Designing a nanobody against MsrB

The target was peptide methionine sulfoxide reductase MsrB.

Target sequence: MTAKDSKSEDEWKQKLTKEQYHVLRLKGTERPFSGKYWNNREKGLYYCAGCGAPLFDSNAQFESGCGWPSFSAPISDKDVDMQSDLSLGMKREEVLCNKCGSHLGHVFDDGPKLTGLRYCINSISLDFKPEV

Starting nanobody: QVQLVETGGGLVQPGGSLKLSCAASGSISSLDLMGWYRQAPGKQRELVATMLSDGTIISEDSVKGRFTISRDNAKNTVYLQMNSLKPEDTAVYYCNANEGYFGETVYWGQGTQVTVSS

Predicted structure:
């Protein structure tokens, strides 16, 4: 947390629900098909549940079959950070909110042809605001 | 690495039945789910039914009571029994399978056409 949100983990625990804290700060993963947004088809924007930064546009959302909300790209490449995750004996690219460093999910190379990327994101890491 | 091949589509009259099959082949370690999606012309692909490895079934409300998903794990095959078919069920039906608990690898079949028309 160098130039990112300076909130302490105790402050995060007070701001976030226990389930949110588990995913956003402790890097947990919600169960497939259990979240609010894996089948959301409304037009609008998805914001970081931790800090409110804009992250994803529904126009980049697609049905990946994975059981989590899936996007071909963030709103801007600068809205997320990626870092290597070698857990479970395989390489995955973790996706973090650039502003607050909260865990969002992972990105994979099997996405739609425009970007080739599948951002597989926990619903609990997101707050959706529909377009009016 | 894993190939999914759907069979069983076709033309059927309203009220009729079809049974779709999808066999997975190739280098299969463990499929955490197998299921069915469909895409009607001009629409986005949508879930029909999927079965997780623990036996949990997720299905679209519009097909509950009419469609039954089942798996034969020895054959790495998923089935969709489609009864009481309606014209609005007309679509290309796609088999889907995932390897890895966290959706690390996602597979799709080529699709099979189901047409419900008098």
């Amino acid at each position: 947390m160098t130039a990112k949100d300076s909130k302490s983990e105790d402050e995060w625990k007070q701001k976030l629900t226990k389930e949110q804290y588990h995913v956003l700060r402790l890097k947990g993963t919600e169960r497939p098909f259990s979240g609010k947004y894996w089948n959301n088809r409304e037009k609008g924007l998805y914001y970081c549940a931790g800090c409110g930064a804009p992250l994803f546009d529904s126009n980049a959302q697609f049905e990946s079959g994975c059981g989590w909300p899936s996007f071909s790209a963030p709103i801007s490449d600068k809205d997320v950070d990626m870092q290597s995750d070698l857990s479970l004996g395989m390489k995955r690219e973790e996706v973090l909110c650039n502003k607050c460093g909260s865990h969002l999910g992972h990105v994979f190379d099997d996405g739609p042809k425009l970007t080739g990327l599948r951002y597989c994101i926990n619903s609990i890491s997101l707050d959706f605001k529909p377009e009016v | 690495q894993v190939q999914l091949v759907e069979t069983g589509g076709g033309l059927v009259q309203p009220g009729g039945s079809l049974k779709l099959s999808c066999a997975a082949s190739g280098s299969i370690s463990s499929l955490d789910l197998m299921g069915w999606y469909r895409q009607a012309p001009g629409k986005q692909r949508e879930l029909v039914a999927t079965m997780l490895s623990d036996g949990t079934i997720i299905s679209e409300d519009s097909v509950k009571g009419r469609f039954t998903i089942s798996r034969d794990n020895a054959k790495n095959t998923v089935y969709l029994q489609m009864n009481s078919l309606k014209p609005e069920d007309t679509a290309v039906y796609y088999c889907n399978a995932n390897e890895g608990y966290f959706g690390e690898t996602v597979y799709w079949g080529q699709g099979t056409q189901v047409t419900v028309s008098s």

All structures and binding effects described here were predicted by a model, and none was measured in an experiment.

The first candidate changed Asn98 to Tyr in the binder's CDR3 (numbering is sequential along each chain), and the predicted effect was negative. Asn98 had formed a hydrogen bond to the backbone of target Gly65, whereas the tyrosine lay against target Cys66. Binder Asn96 took over the bond to Gly65, and binder Leu52 gained contact with target Pro32. These gains were not enough, perhaps because the ring was too bulky beside this target loop. The starting nanobody remained the best design so far.

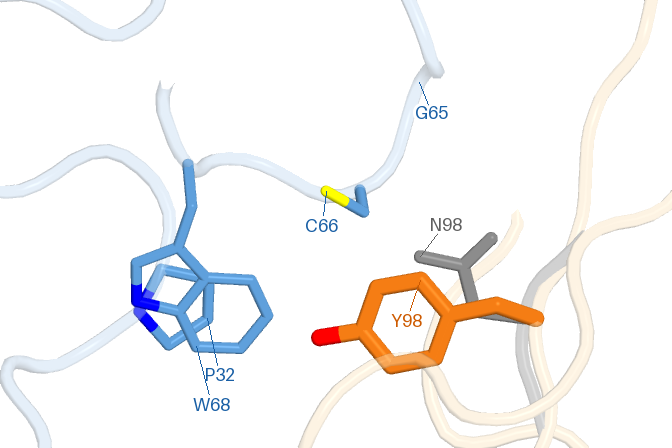
Asn98 to Tyr, with the old side chain in gray, the new one in orange, and target Pro32, Gly65, Cys66 and Trp68 in blue. Throughout, dashed lines are the polar contacts of just the one model drawn; the description keeps to bonds found in a majority of the models.

Two CDR3 changes, Tyr101 to Glu and Phe102 to Tyr, were together predicted to improve binding. Tyr101 had only grazed target Arg31, Pro32 and Trp68, and the glutamate grazed Trp68 alone. The ring at 102 stayed on target Thr29 but exchanged Leu88 for Arg92, a polar neighbor that may suit a hydroxyl-bearing ring. Neither change could be credited separately, and both were carried forward.

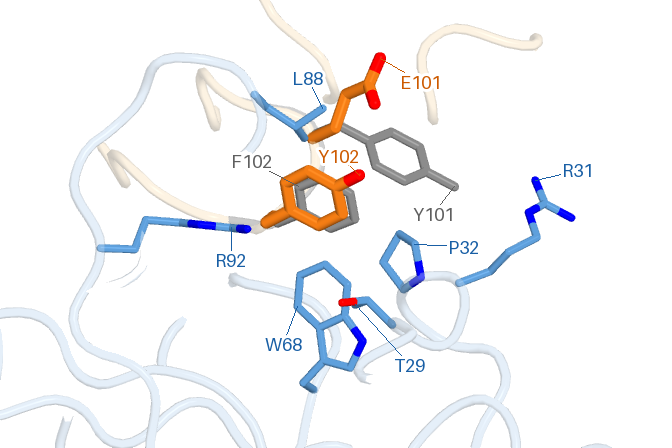
Tyr101 to Glu and Phe102 to Tyr, with target Thr29, Arg31, Pro32, Trp68, Leu88 and Arg92.

On that new background, Asn96 to Ile in CDR3 had a strongly negative predicted effect. The isoleucine pressed against target Gly65, which the asparagine had only brushed, and binder Asn98 lost its hydrogen bond to that glycine. A branched, nonpolar side chain may have been a poor neighbor for the exposed backbone there. The change was dropped.

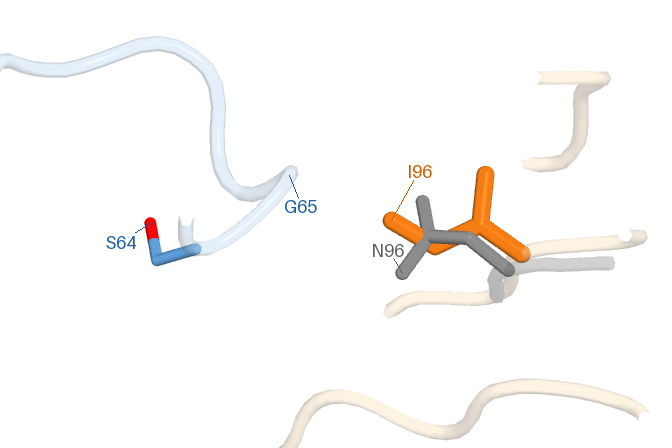
Asn96 to Ile, with target Ser64 and Gly65.

The next candidate combined Leu52 to Ser in CDR2 with Gly103 to Trp in CDR3, and was predicted to impair binding severely. Leu52 had rested on target Phe33, and Gly103 had made a backbone hydrogen bond to target Arg118. The altered binder could not be placed reliably, so its contacts were unknown. Lost hydrophobic contact at 52 or crowding at 103 could each have been responsible, and neither change was kept.

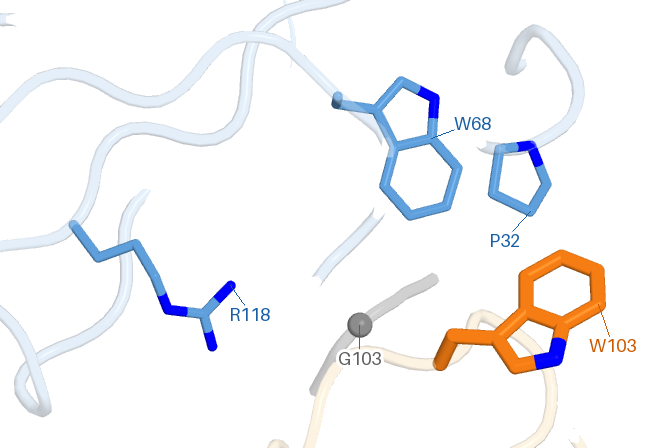
Gly103 to Trp, with target Pro32, Trp68 and Arg118.

For Ile58 to Arg in CDR2, the predicted effect was negative. In the best design so far, Ile58 touched two aromatic target residues, Phe33 and Trp38, while the arginine reached only Phe33. A compact hydrophobic side chain probably fitted these rings better than a long, charged one, and Ile58 stayed.

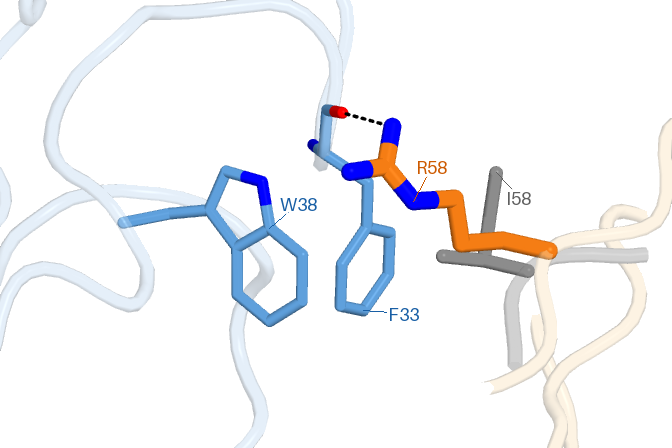
Ile58 to Arg, with target Phe33 and Trp38.

Thr50 to Phe and Asp54 to Glu, both in CDR2, together had a large negative predicted effect and were discarded. Thr50 had sat against target Phe33, and Asp54 had formed a salt bridge with target Arg31. No dependable arrangement of the complex emerged afterward. The phenyl ring may have lacked room, or the longer acid may have been misaligned with Arg31, but the pair did not separate these possibilities.

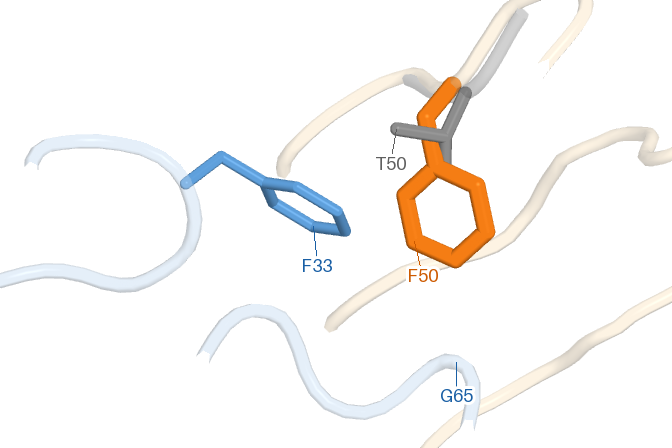
Thr50 to Phe, with target Phe33 and Gly65.

Changing Ile58 to Glu in CDR2 was predicted to impair binding. Like the arginine before it, the glutamate kept contact with target Phe33 and lost target Trp38. Opposite charges giving the same result suggested that the hydrophobic character of the isoleucine was what mattered, and it was retained.

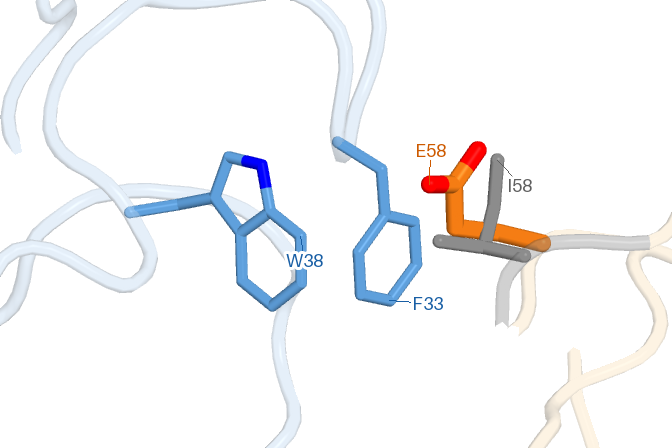
Ile58 to Glu, with target Phe33 and Trp38.

With Thr50 to Ile in CDR2, the predicted effect was negative. Both side chains met target Phe33, and binder Val106 even gained a contact with target Cys66, so the contacts did not explain the result. Isoleucine is larger than threonine and lacks its hydroxyl, and either difference may have counted. Thr50 was kept.

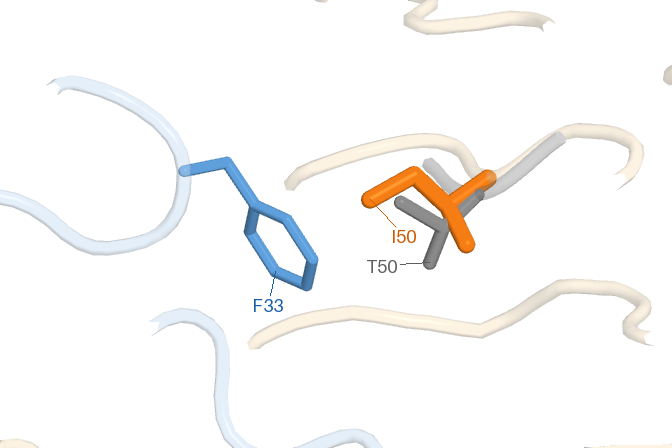
Thr50 to Ile, with target Phe33.

Gly103 to Glu in CDR3 was predicted to impair binding. The backbone hydrogen bond to target Arg118 survived, the new side chain lay against target Cys66 and Trp68, and binder Tyr102 picked up target Met90. Despite the added contacts, placing a charge against those largely nonpolar residues may have been costly, or the loop may have needed the backbone freedom of glycine. The glycine stayed.

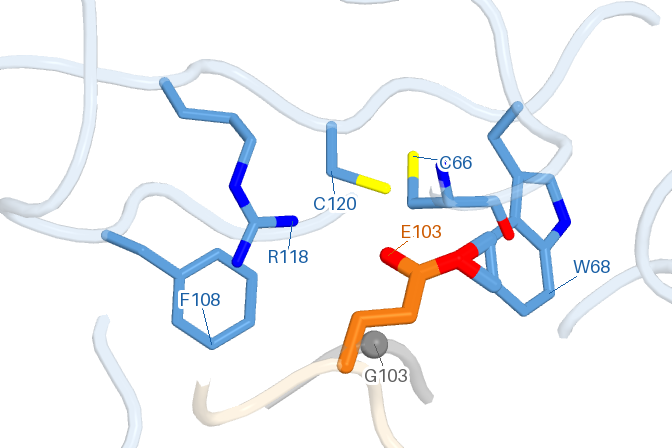
Gly103 to Glu, with target Cys66, Trp68, Phe108, Arg118 and Cys120.

A candidate carrying Asp54 to Ser in CDR2 had a negative predicted effect and was set aside. The salt bridge to target Arg31 disappeared, and the short, neutral serine found no lasting partner. Binder Leu52 also came away from target Phe33, which suggested that the charge pair helped hold CDR2 against this target loop.

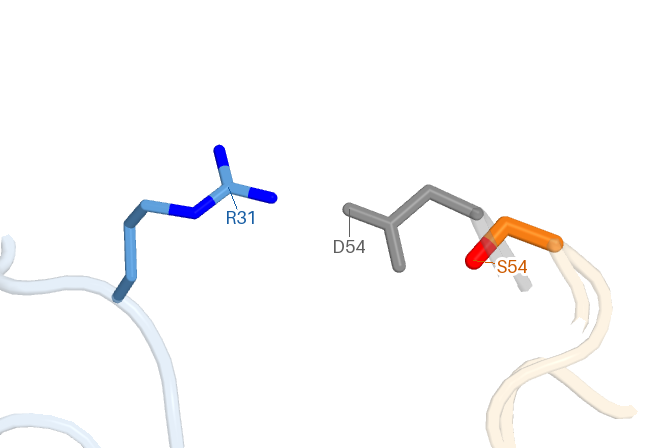
Asp54 to Ser, with target Arg31.

Asn98 to Val in CDR3 was predicted to improve binding. The valine gave up the hydrogen bond to the backbone of target Gly65 and made only light contact with Gly65 and Cys66. Binder Asn96 supplied that bond instead, while binder Leu47 gained target Phe33 and binder Leu52 gained target Pro32. Tyrosine at 98 had produced much the same shifts at Asn96 and Leu52, so the advantage of valine plausibly lay in its small size, which may have let its neighbors settle without crowding. Val98 joined Glu101 and Tyr102 in the best design so far.

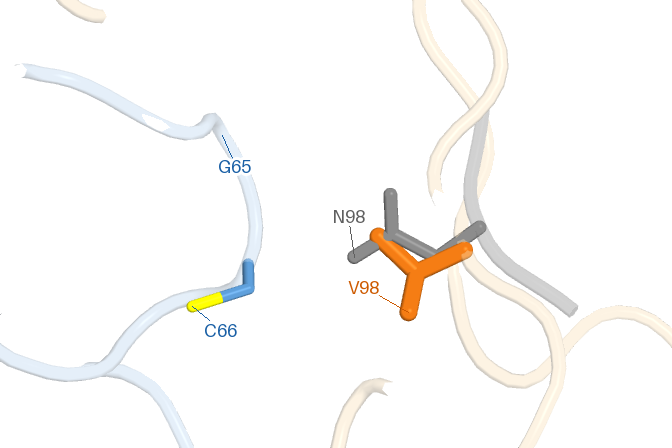
Asn98 to Val, with target Gly65 and Cys66.

Leu52 to Phe and Thr56 to Leu were then made together in CDR2, and the predicted effect was negative. The phenylalanine kept the contact with target Pro32 and added Phe33, while position 56 lost its faint contact with target Arg31. Farther away, binder Asn96 lost its bond to target Gly65, and binder Glu101 and Tyr102 parted from target Leu88 and His106, respectively. Extra bulk in CDR2 may have shifted the seating of CDR3. Both changes were dropped.

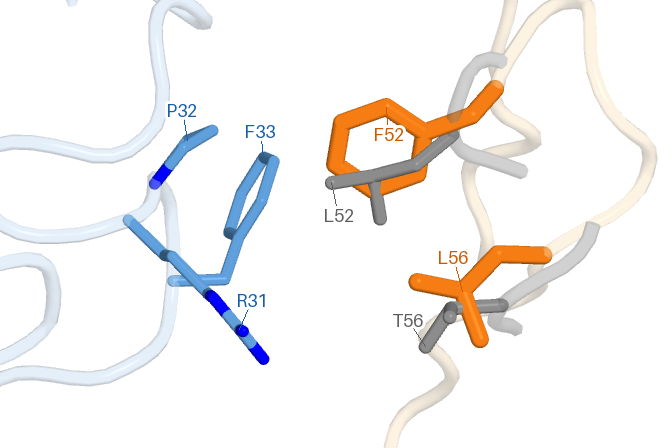
Leu52 to Phe and Thr56 to Leu, with target Arg31, Pro32 and Phe33.

Pairing Leu52 to Trp in CDR2 with Val106 to Glu in CDR3 was predicted to impair binding greatly. Leu52 had leaned on target Pro32, and Val106 had skimmed target Ser64, Cys66, Asp110 and Arg118. The new complex was too uncertain for its contacts to be read. An oversized ring at 52 and an acid near target Asp110 were both possible causes, and neither change was carried forward.

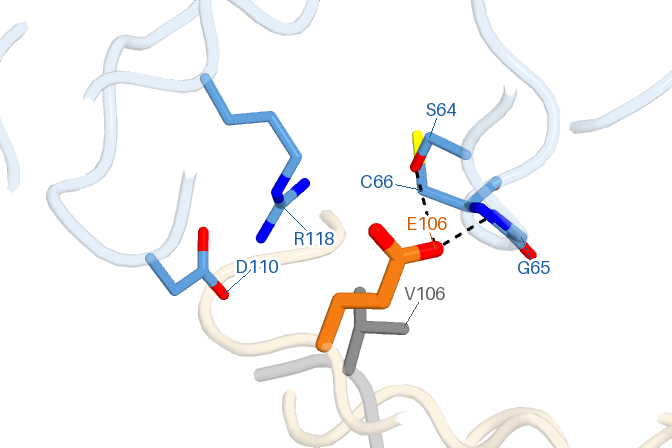
Val106 to Glu, with target Ser64, Gly65, Cys66, Asp110 and Arg118.

For Thr50 to Asp in CDR2 with Val98 to Ile in CDR3, the predicted effect was strongly negative. Thr50 had contacted target Phe33, and Val98 had lain loosely beside target Gly65 and Cys66. The model found no trustworthy placement for this candidate. A carboxylate against an aromatic ring could have been unfavorable, as could added bulk at 98, and the best design so far was unchanged.

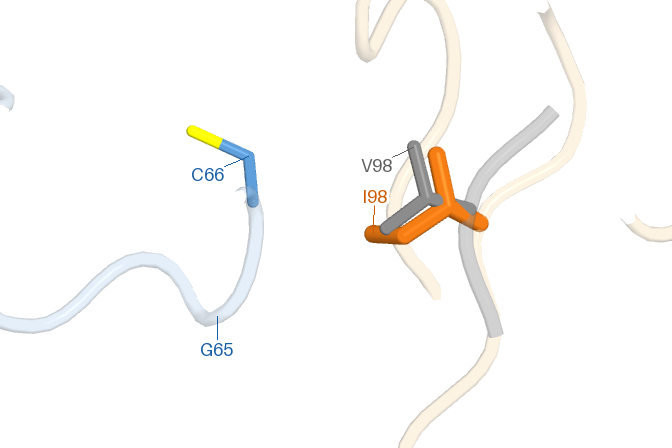
Val98 to Ile, with target Gly65 and Cys66.

Leu33 to Val in CDR1 had an essentially neutral predicted effect. The shorter side chain still reached target Phe33. Binder Val98 gained contact with target Cys66 while binder Leu47 lost target Phe33, and the two shifts may have offset each other. With no predicted advantage for valine, Leu33 was retained.

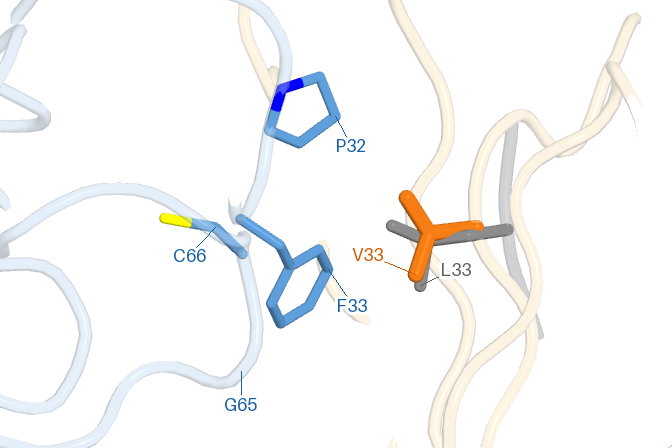
Leu33 to Val, with target Pro32, Phe33, Gly65 and Cys66.

Together, Thr56 to Ser in CDR2 and Gly103 to Lys in CDR3 were predicted to impair binding sharply. The serine brushed target Arg31 much as the threonine had, but Lys103 lost the backbone hydrogen bond to target Arg118 and held no stable contact. Binder Leu47, Leu52 and Glu101 also separated from target Phe33, Pro32 and Leu88, respectively. The lysine seemed the likelier cause, since every candidate that replaced Gly103 had fared worse, although it was not tested alone. Neither change was kept.

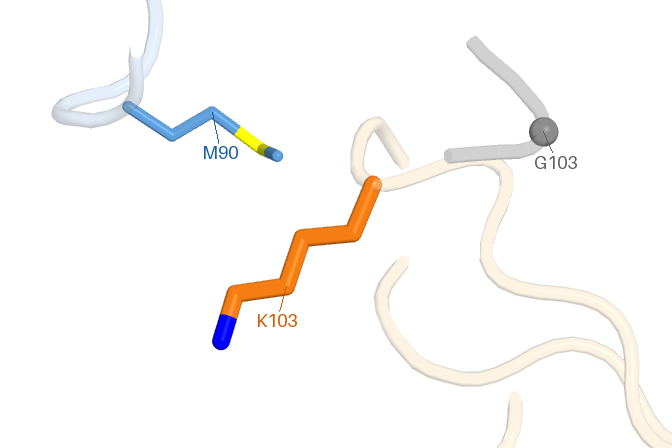
Gly103 to Lys, with the old binder laid onto the new pose and target Met90 drawn.

Asn96 to Ser and Tyr102 to Phe, both in CDR3, had a negative predicted effect as a pair. The serine, probably too short to reach, lost the hydrogen bond to the backbone of target Gly65. Phe102 kept target Thr29 and Arg92 but traded His106 for Leu88, which binder Glu101 no longer touched. Either the missing bond or the missing ring hydroxyl could have mattered, and both changes were discarded.

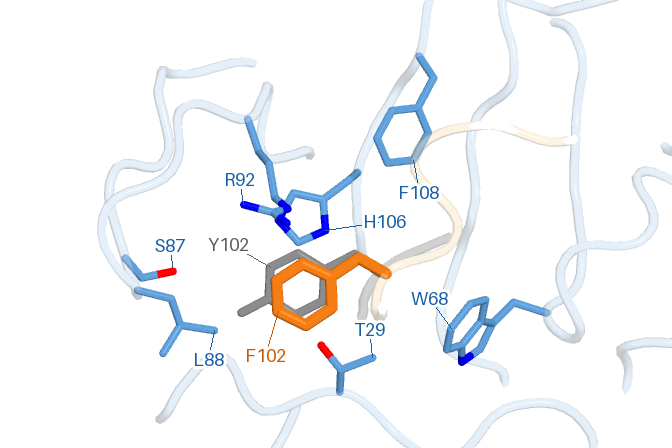
Tyr102 to Phe, with target Thr29, Trp68, Ser87, Leu88, Arg92, His106 and Phe108.

The best design overall carried Asn98 to Val, Tyr101 to Glu and Phe102 to Tyr. Relative to the starting nanobody, the predicted effect was strongly positive, and the interface was modelled with confidence.

Final nanobody: QVQLVETGGGLVQPGGSLKLSCAASGSISSLDLMGWYRQAPGKQRELVATMLSDGTIISEDSVKGRFTISRDNAKNTVYLQMNSLKPEDTAVYYCNAVEGEYGETVYWGQGTQVTVSS

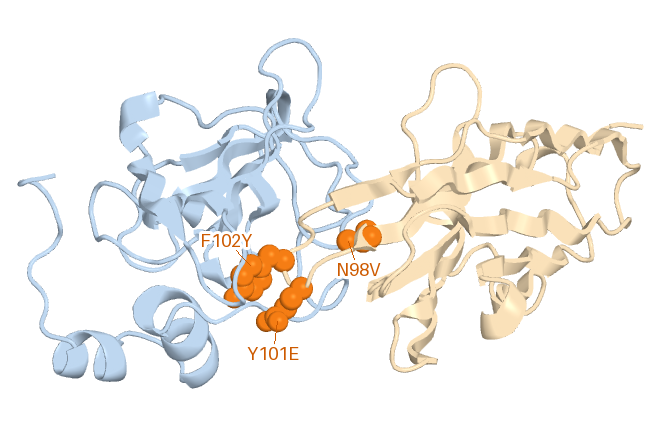
The whole final complex, with the target in pale blue, the binder in pale orange, and the side chains that differ from the start as orange spheres.

Around target Pro32, Phe33 and Trp38, the predictions favored uncharged binder side chains of modest size: Leu33 (or valine), Leu47, Thr50, Leu52 and Ile58. Beside them, they favored an aspartate at 54 to pair with target Arg31. At the target's Gly65 and Cys66 loop, the preferred arrangement was Asn96 bonding to the backbone next to a small, nonpolar Val98. In the binder's framework, which was never varied, Tyr37 and Trp108 also met that loop, and Gln44 and Arg45 formed hydrogen bonds with target Arg41.

Farther along CDR3, the predictions favored Glu101 and Tyr102 as a pair, against target Leu88, Thr29, Arg92 and His106, followed by a glycine at 103 with its backbone bond to target Arg118. The unvaried binder Glu104 added another backbone bond to Arg118 and a salt bridge with target Arg92. The predictions argued against a charge at 58, losing the acid at 54, replacing Thr50, Asn96 or Gly103, and putting a large ring at 98. Aromatic rings at 52 also looked unfavorable, although they were tried only alongside other changes.